Variants of a minibinder against the foldase PrsA

We start from a minibinder of 65 residues and three helices, modelled with its first and third helices lying against the foldase protein PrsA from Erysipelotrichales. Every structure and binding verdict here was computed, and none has experimental backing.

The target: MKKNIIPLVVAGTLLVGCGSSSAINYTSEVSNGDKAVITIGDTKITNNEIYHHLLKQFGSSEVLSLALTYIADQEVTDKEAIKTKVDEKVASTKESLTTTSLDEVAKQYGFKNEQEYIDKIITVGVKQDLLKEKYIDKNYNDLIKEYKVKYLKIITVDTESGALSLIDKVKEGTDFDTVMTENSGSDIGLVTTKSTNVDSKIIEKLDKFTKDGIYNKVIKTSESKYAVVYVYNSDKSKIKDDVKSGLASVSEMSAKMESYYLKQYNFDIYEEAIKDEIKESNKDYLG

The starting design: MGSFSLEELLVIFYHHASAKGLDEEEAKRLAEESVEYARRRGLQDNPAKIQSLLFEIARAVQASR

Predicted complex (target, then binder):
């Protein structure tokens, strides 16, 4: 997926959308919706027009943020865990704020004081992190199966005969780490179906890596090299925290967690234009 | 008052992205890209434009889901 976060494109469209909002019919209105907020030249812009412009630009993200904040407030109830993580983030944030204070940051972003910024921004993020941990913990075995979680060390060499020789050397008793170091191999650690630091041909074989030890076949990579794979940590019962941390780093995991909870809480949207936008971008959130 | 170092913008943008639901790695990446944009444009001295960037972060989070 292209992740172009250069806000240039989105920032450039903010004012352009105001005059063209008549193409989208929002049904929600605000108090005094027809009252002019501004005039410029012969143009009047009303409260409803500003509101609908904001809905067009930000409505989907705001409804999702509000819903997920509510869900996290319901699900994440360990006050000591919340306080510990919030205190850690506040301390590290204050350490980074060498030319200003957190209170000044809060006021610049429209909050009353430091405590409100902590409550509305930092704590909300912490609860989202803890909600994701809760989701992963609850669905641990299913997620391991779905993402085919394995721990791998990989050596890649230029020839199939070279790779076969390395397999034979390990089978004859040479320590794999020694062979790996001698042949510029890497301990990758946790690998999933979504890993991007491992050749796709190795990813296709994840289901075959069922036992600790050297995998008995050479894998031809997508770049016409030859991989030797060593599997470890097949018993994940003693490393659950490491596995959960790895699953939390899967790029789709937040969306997967959000889809799970939004469905569990019967999330629905009554502004059809916003609902249509979310259906297009995150269809699994509704339903 | 009204200006931030790039390191300060990084942590601020991270918190706002995290509050919108990005995981830690995605929030860090978005924050880094936003700081680089702010650096190239000299925006650390323009509070109104910095606040506009926070709205753009919200849209980027929506697009990345």
């Amino acid at each position: 997926m292209k992740k172009n976060i250069i806000p240039l494109v989105v920032a450039g469209t903010l004012l352009v959308g105001c005059g063209s909002s008549s193409a989208i019919n929002y049904t929600s209105e605000v108090s005094n919706g027809d009252k002019a907020v501004i005039t410029i030249g012969d143009t009047k812009i009303t409260n409803n027009e500003i509101y609908h412009h904001l809905l067009k630009q930000f409505g989907s993200s705001e409804v999702l943020s509000l819903a997920l904040t509510y869900i996290a407030d319901q699900e994440v109830t360990d006050k000591e865990a919340i306080k510990t993580k919030v205190d850690e983030k506040v301390a590290s944030t204050k350490e980074s704020l060498t030319t200003t204070s957190l209170d000044e940051v809060a006021k610049q972003y429209g909050f009353k004081n430091e405590q409100e910024y902590i409550d509305k921004i930092i704590t909300v993020g912490v609860k989202q992190d803890l909600l994701k941990e809760k989701y992963i913990d609850k669905n641990y075995n299913d997620l391991i199966k779905e993402y085919k979680v394995k721990y791998l060390k990989i050596i890649t060499v230029d020839t199939e005969s070279g790779a076969l020789s390395l397999i034979d050397k390990v089978k004859e008793g040479t320590d794999f780490d020694t062979v790996m170091t001698e042949n510029s191999g890497s301990d990758i650690g946790l690998v999933t179906t979504k890993s991007t630091n491992v050749d796709s041909k190795i990813i296709e074989k994840l289901d075959k890596f069922t036992k600790d030890g050297i995998y008995n076949k050479v894998i031809k990579t997508s770049e016409s090299k030859y991989a030797v794979v060593y599997v470890y940590n097949s018993d994940k019962s003693k490393i659950k925290d490491d596995v959960k941390s790895g699953l939390a780093s899967v790029s789709e995991m937040s969306a997967k967690m959000e889809s799970y909870y939004l469905k569990q809480y019967n999330f629905d949207i009554y502004e059809e234009a916003i609902k249509d936008e979310i259906k297009e971008s995150n269809k699994d959130y509704l339903g | 008052m009204g200006s931030f170092s790039l390191e300060e913008l990084l942590v601020i943008f991270y918190h706002h992205a995290s509050a919108k639901g990005l995981d830690e790695e995605e929030a860090k990446r978005l924050a880094e890209e936003s700081v680089e944009y702010a650096r190239r444009r000299g925006l650390q001295d323009n509070p109104a434009k910095i606040q506009s960037l926070l709205f753009e972060i919200a849209r980027a989070v929506q697009a990345s889901r």

Along binder helix 1, Glu8 met the target loop from Leu97 to Thr99, Ile12 lay against target Val105 and Tyr109, and Ala19 against target Ile121 and Val124. Helix 3 ran past target Gln57, Phe58 and Ser61. Every mutation was in the binder and was made on the best design so far.

For p.Gln51Leu, in helix 3, the predicted binding verdict was strongly unfavorable. Glutamine had only grazed target Gln108 and Tyr109, yet with leucine the binder could not be placed reliably. Such light contacts do not explain the loss.

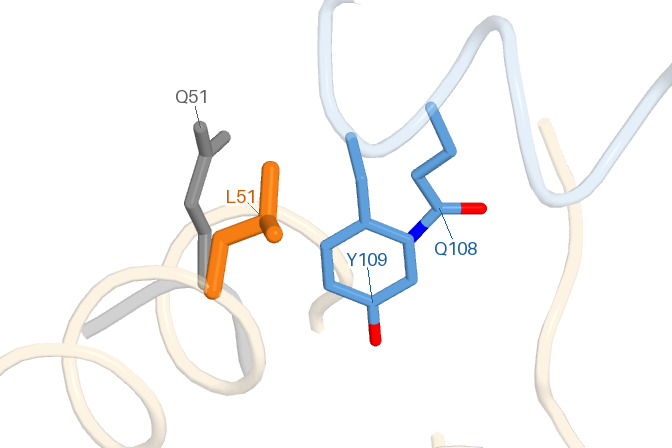
Mutation p.Gln51Leu is laid onto the earlier pose, with the old side chain gray, the new one orange, and target Gln108 and Tyr109 blue. Here and below, any dashes link polar atoms that lie close in one sampled model; the text counts only contacts that most of the models share.

The p.Val11Gln variant looked, in the model, like a far worse binder than the start. Valine in helix 1 had rested against target Thr93 and Ser96. A longer, polar side chain probably fitted that space poorly.

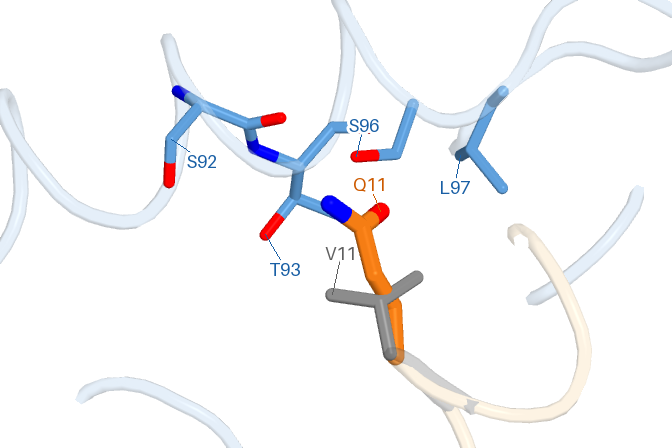
Mutation p.Val11Gln is overlaid on the earlier pose near target Thr93, Ser96 and Leu97.

With p.Ser5Thr, predicted engagement of the target persisted about unchanged. This loop serine had brushed target Thr99, and threonine, which keeps the hydroxyl, also brushed Thr98. Binder Phe4 lost contact with target Val105, and the mutation was not kept.

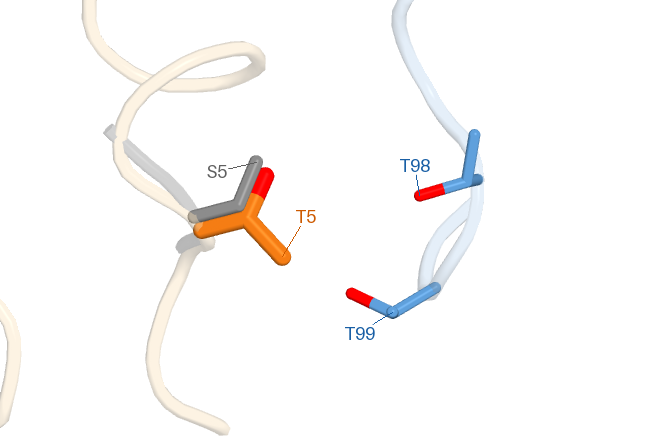
Mutation p.Ser5Thr appears beside target Thr98 and Thr99.

For p.Glu56Leu, the model expected binding to fall steeply. The helix 3 glutamate had made only glancing contact with target Pro7 and Ala11, which leaves unexplained why the variant had no dependable pose.

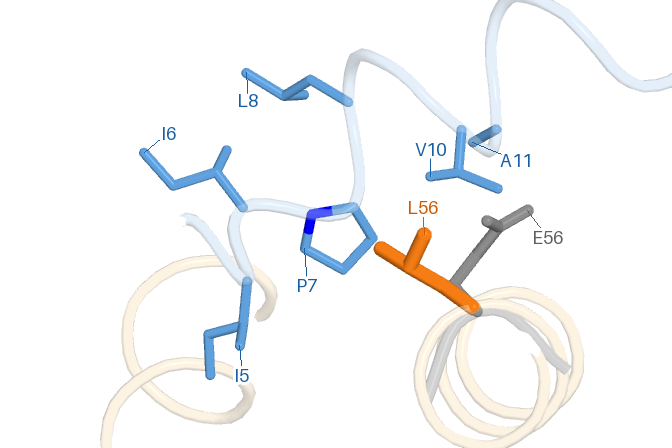
Mutation p.Glu56Leu is overlaid on the earlier pose near target Pro7 and Ala11.

The computed verdict on p.Arg59Leu, also in helix 3, was unfavorable. Arginine had hydrogen-bonded to the backbone of target Gln57 and leaned on Gln57 and Phe58. Leucine's side chain cannot make that bond, which may be why the placement became uncertain.

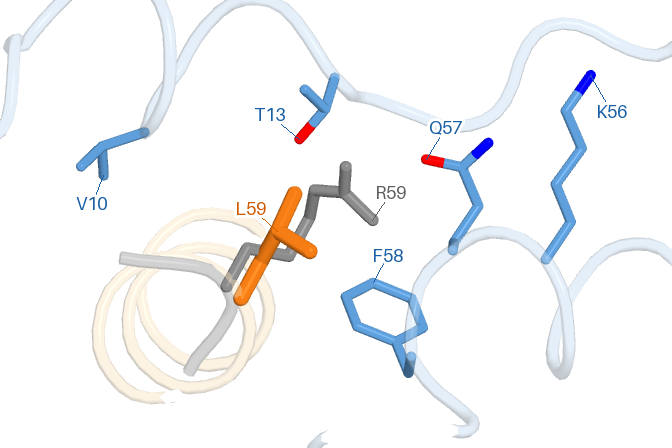
Mutation p.Arg59Leu appears with target Gln57 and Phe58.

The p.Gln51Tyr variant was predicted to be a much poorer binder than the start. Like leucine here, tyrosine left the pose unresolved, and glutamine's faint contacts again offered no clear reason.

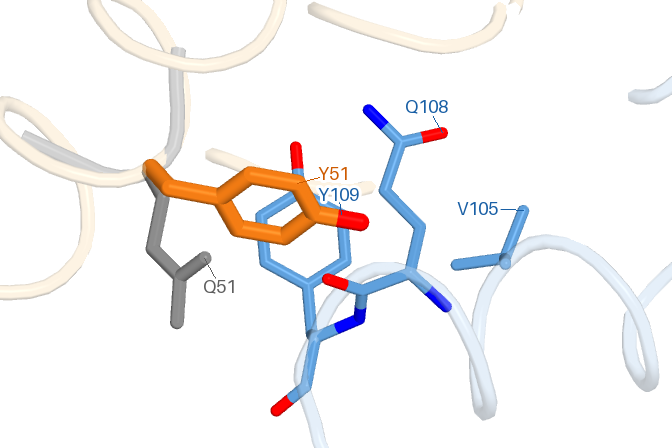
Mutation p.Gln51Tyr is overlaid on the earlier pose near target Gln108 and Tyr109.

With p.Glu33Arg, in helix 2, modelled engagement waned sharply. Glutamate had just reached target Lys3 and Ile5. A positive charge near that lysine might be repelled, but there was no trustworthy pose to confirm it.

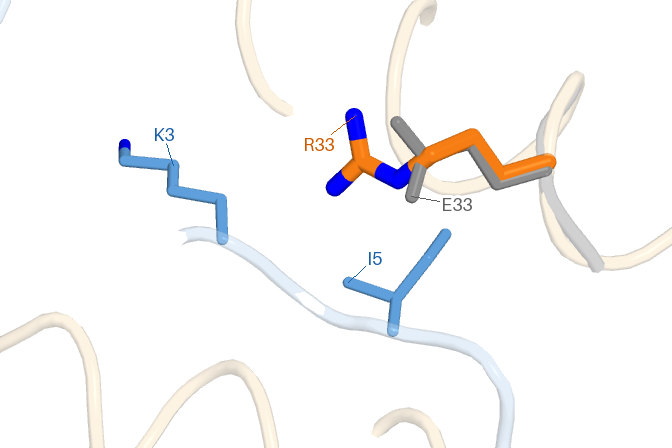
Mutation p.Glu33Arg is overlaid on the earlier pose near target Lys3 and Ile5.

For p.Arg29Met, in the same helix, binding was expected to fall a long way. Arginine had sat near the like charge of target Lys3, so a neutral residue might have helped. The contacts do not explain why the pose became unreliable instead. The start remained the best design so far.

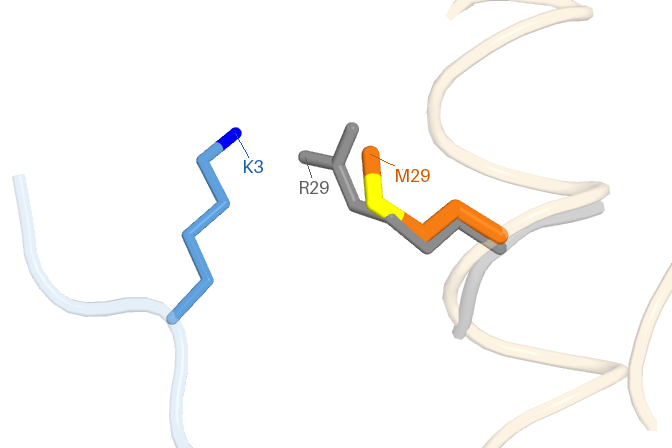
Mutation p.Arg29Met is overlaid on the earlier pose near target Lys3.

For p.Glu8Gln together with p.Ala19Met, the predicted verdict was strongly favorable, and both helix 1 mutations were carried forward. Glu8 had hydrogen-bonded to target Thr98 and Thr99. In a shifted pose, Gln8 bonded to target Thr100 and lay against Val105 and Gln108, while binder Glu7 took up contact with target Leu97 and the Thr98 backbone. Met19 offered a larger nonpolar side chain to the same target Ile121 and Val124. The backbone of binder Ser3 gained a bond to target Gln108, and binder Phe4 left target Thr100, Val105 and Tyr109. Neither mutation can take the credit alone.

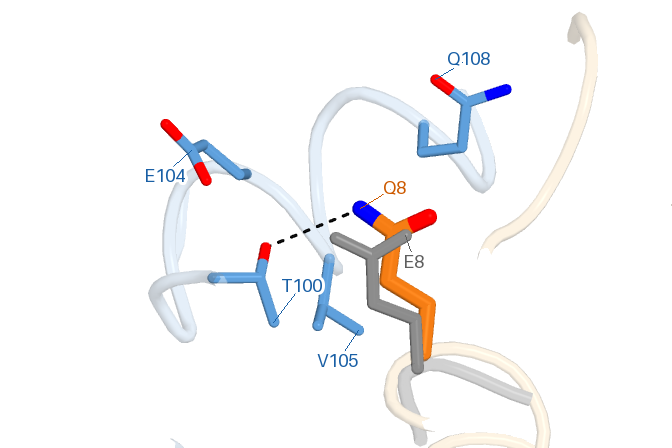
Mutation p.Glu8Gln appears near target Thr100, Val105 and Gln108, with the old binder laid onto the new pose.

The variant pairing p.Ile12Tyr with p.His15Val was modelled as a far worse binder than the best design so far. In helix 1, Ile12 had nestled against target Val105 and Tyr109, and His15 had hydrogen-bonded to target Thr93 and Tyr117. No convincing pose emerged; tyrosine's bulk, valine's short reach or both could be responsible.

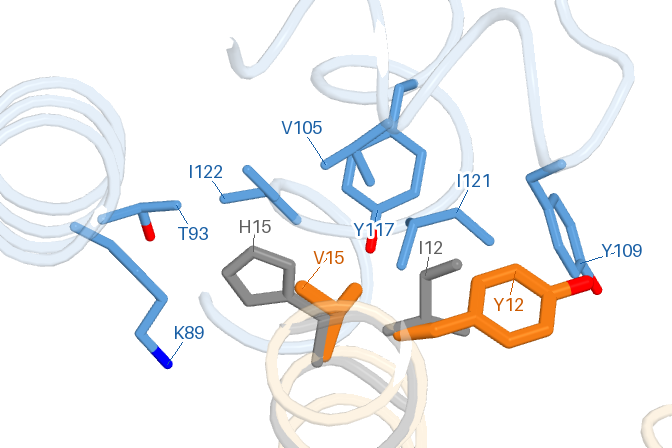
Mutations p.Ile12Tyr and p.His15Val are overlaid on the earlier pose near target Thr93, Val105, Tyr109 and Tyr117.

When p.Val11Gln was tried on this newer background, predicted engagement waned greatly. Valine now lay against target Thr93 and Leu97, and glutamine again left the placement in doubt, suggesting that a compact nonpolar residue suited both poses.

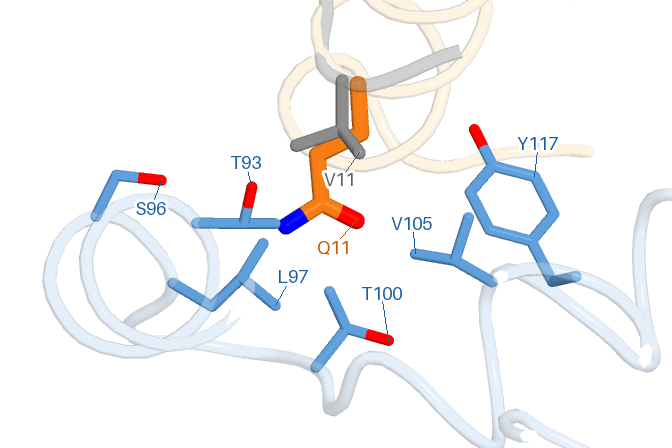
Mutation p.Val11Gln is overlaid on the earlier pose near target Thr93 and Leu97.

For p.Gln62Arg, in helix 3, the model expected binding to rise, and the mutation was kept. Glutamine had hydrogen-bonded to target Ser60, Ser61, Ser281 and Asn282. Arginine gave those bonds up, stayed against target Ser61 and Leu64, and formed a salt bridge with Glu258. That charge pairing plausibly paid for the exchange, perhaps helped by a new bond from the binder's Arg65 backbone to target Asn282.

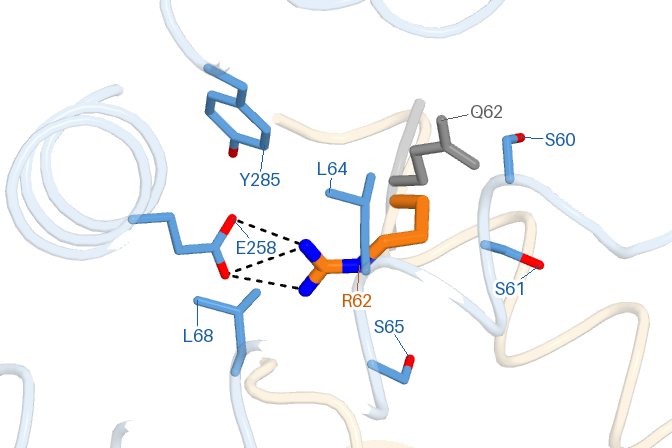
Mutation p.Gln62Arg appears with target Ser61, Leu64 and Glu258.

The computed verdict on p.Leu22Ala was favorable, and it too was carried forward. Leucine, in the loop after helix 1, had no consistent target contact, and alanine only skimmed target Asp129. Binder Tyr14 gained a hydrogen bond to target Lys89, so the benefit may have been indirect.

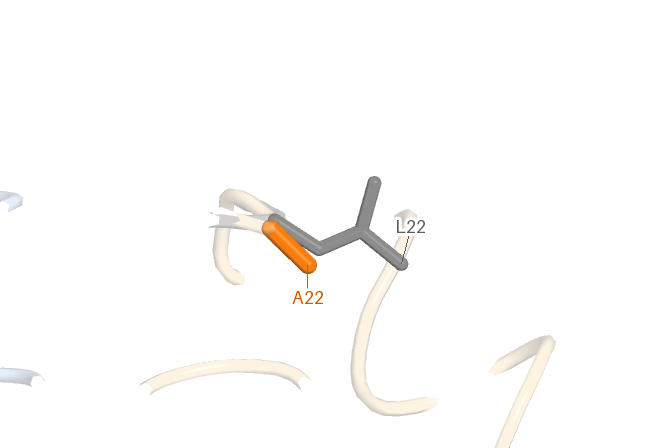
Mutation p.Leu22Ala appears with no target residue close enough to draw.

On this background, p.Gln51Tyr looked like neither a better nor a worse predicted binder than the best design so far, and was not kept. Glutamine now had no lasting target contact, whereas tyrosine lay against target Tyr109 and bonded to its backbone. Added contacts thus brought no clear gain, and the earlier cost of this mutation apparently depended on its surroundings.

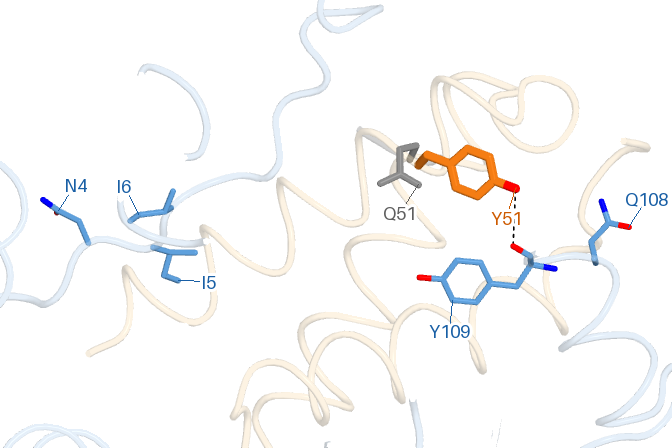
Mutation p.Gln51Tyr appears with target Gln108 and Tyr109.

With p.Phe55Leu, in helix 3, modelled engagement persisted much as before. Phenylalanine had touched target Phe58 and Glu62, while leucine kept only Phe58. A smaller hydrophobic side chain seemed sufficient, though phenylalanine stayed.

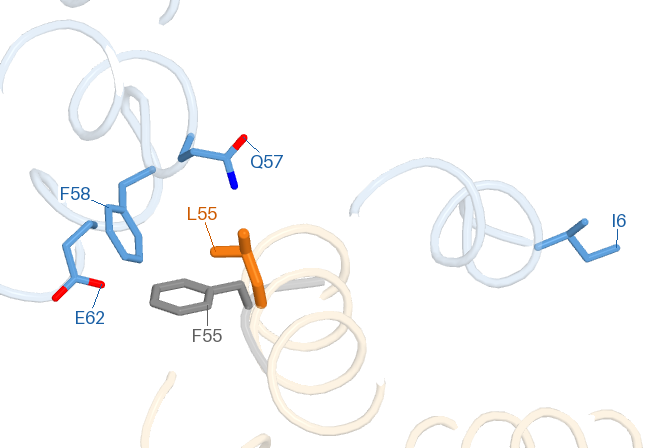
Mutation p.Phe55Leu appears with target Phe58 and Glu62.

For p.His15Leu with p.Met19Ala, binding was expected to hold, and neither was adopted. Leucine lost histidine's hydrogen bonds but lay against target Lys89, Tyr117 and Ile122, and alanine still reached target Ile121 and Val124. Binder Tyr14 lost its bond to target Lys89. Unless the mutations offset each other, neither histidine's bonds nor methionine's size was essential.

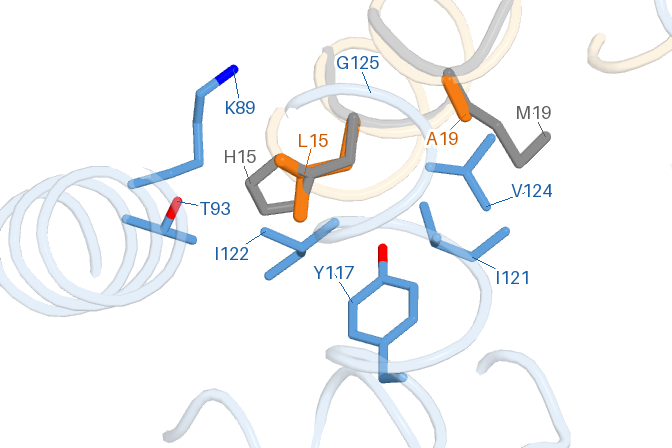
Mutations p.His15Leu and p.Met19Ala appear with target Lys89, Tyr117, Ile121, Ile122 and Val124.

For p.Glu7Ile, in helix 1, the predicted verdict was strongly unfavorable. Glutamate had rested against target Leu97 and Thr100 and hydrogen-bonded to the Thr98 and Thr99 backbone and the Thr99 side chain. Isoleucine could not be confidently placed, probably because its side chain cannot supply that polar anchor.

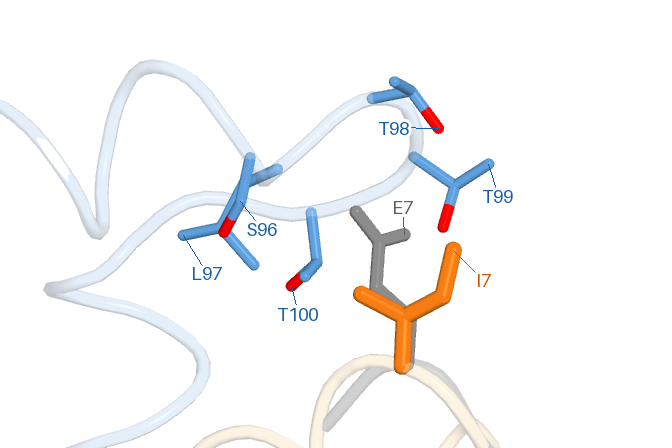
Mutation p.Glu7Ile is overlaid on the earlier pose near target Leu97, Thr98, Thr99 and Thr100.

The best design overall carried p.Glu8Gln, p.Ala19Met, p.Leu22Ala and p.Gln62Arg. It ranked far above the start in predicted binding, with a confidently modelled interface.

Its sequence: MGSFSLEQLLVIFYHHASMKGADEEEAKRLAEESVEYARRRGLQDNPAKIQSLLFEIARAVRASR

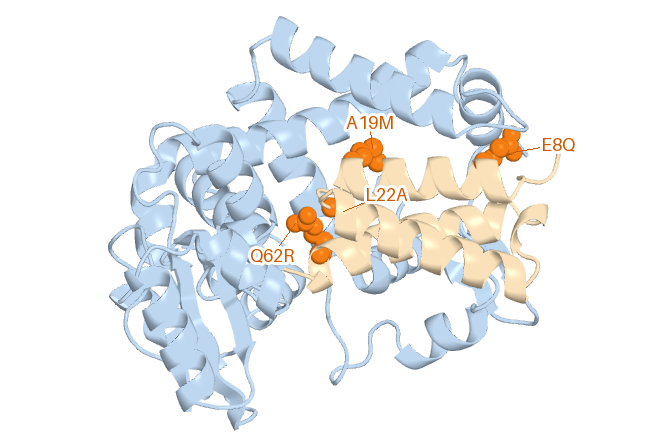
The whole final complex shows the target pale blue, the binder pale orange, and side chains differing from the start as orange spheres.

So what did the predictions favor against PrsA? On binder helix 1, they favored hydrogen-bonding side chains facing the target's threonine loop: Glu7, and Gln8 as tested alongside Met19. Further along came compact nonpolar residues at 11 and 12, histidine or possibly leucine at 15, and a nonpolar residue at 19, followed by a small one at loop position 22. On helix 3, they favored a hydrophobic residue at 55, Arg59 reaching the target Gln57 backbone, and Arg62 pairing with target Glu258. Binder Lys20, Asp23 and Arg65 made salt bridges to target Glu62, Lys132 and Glu258, respectively, but were never varied.

The predictions argued against glutamine at 11, trading the hydrogen bonds at 7 or 59 for nonpolar side chains, and combining Tyr12 with Val15. They also urged caution at binder positions 29, 33, 51 and 56, where mutations in the starting design were very costly despite little contact with the target.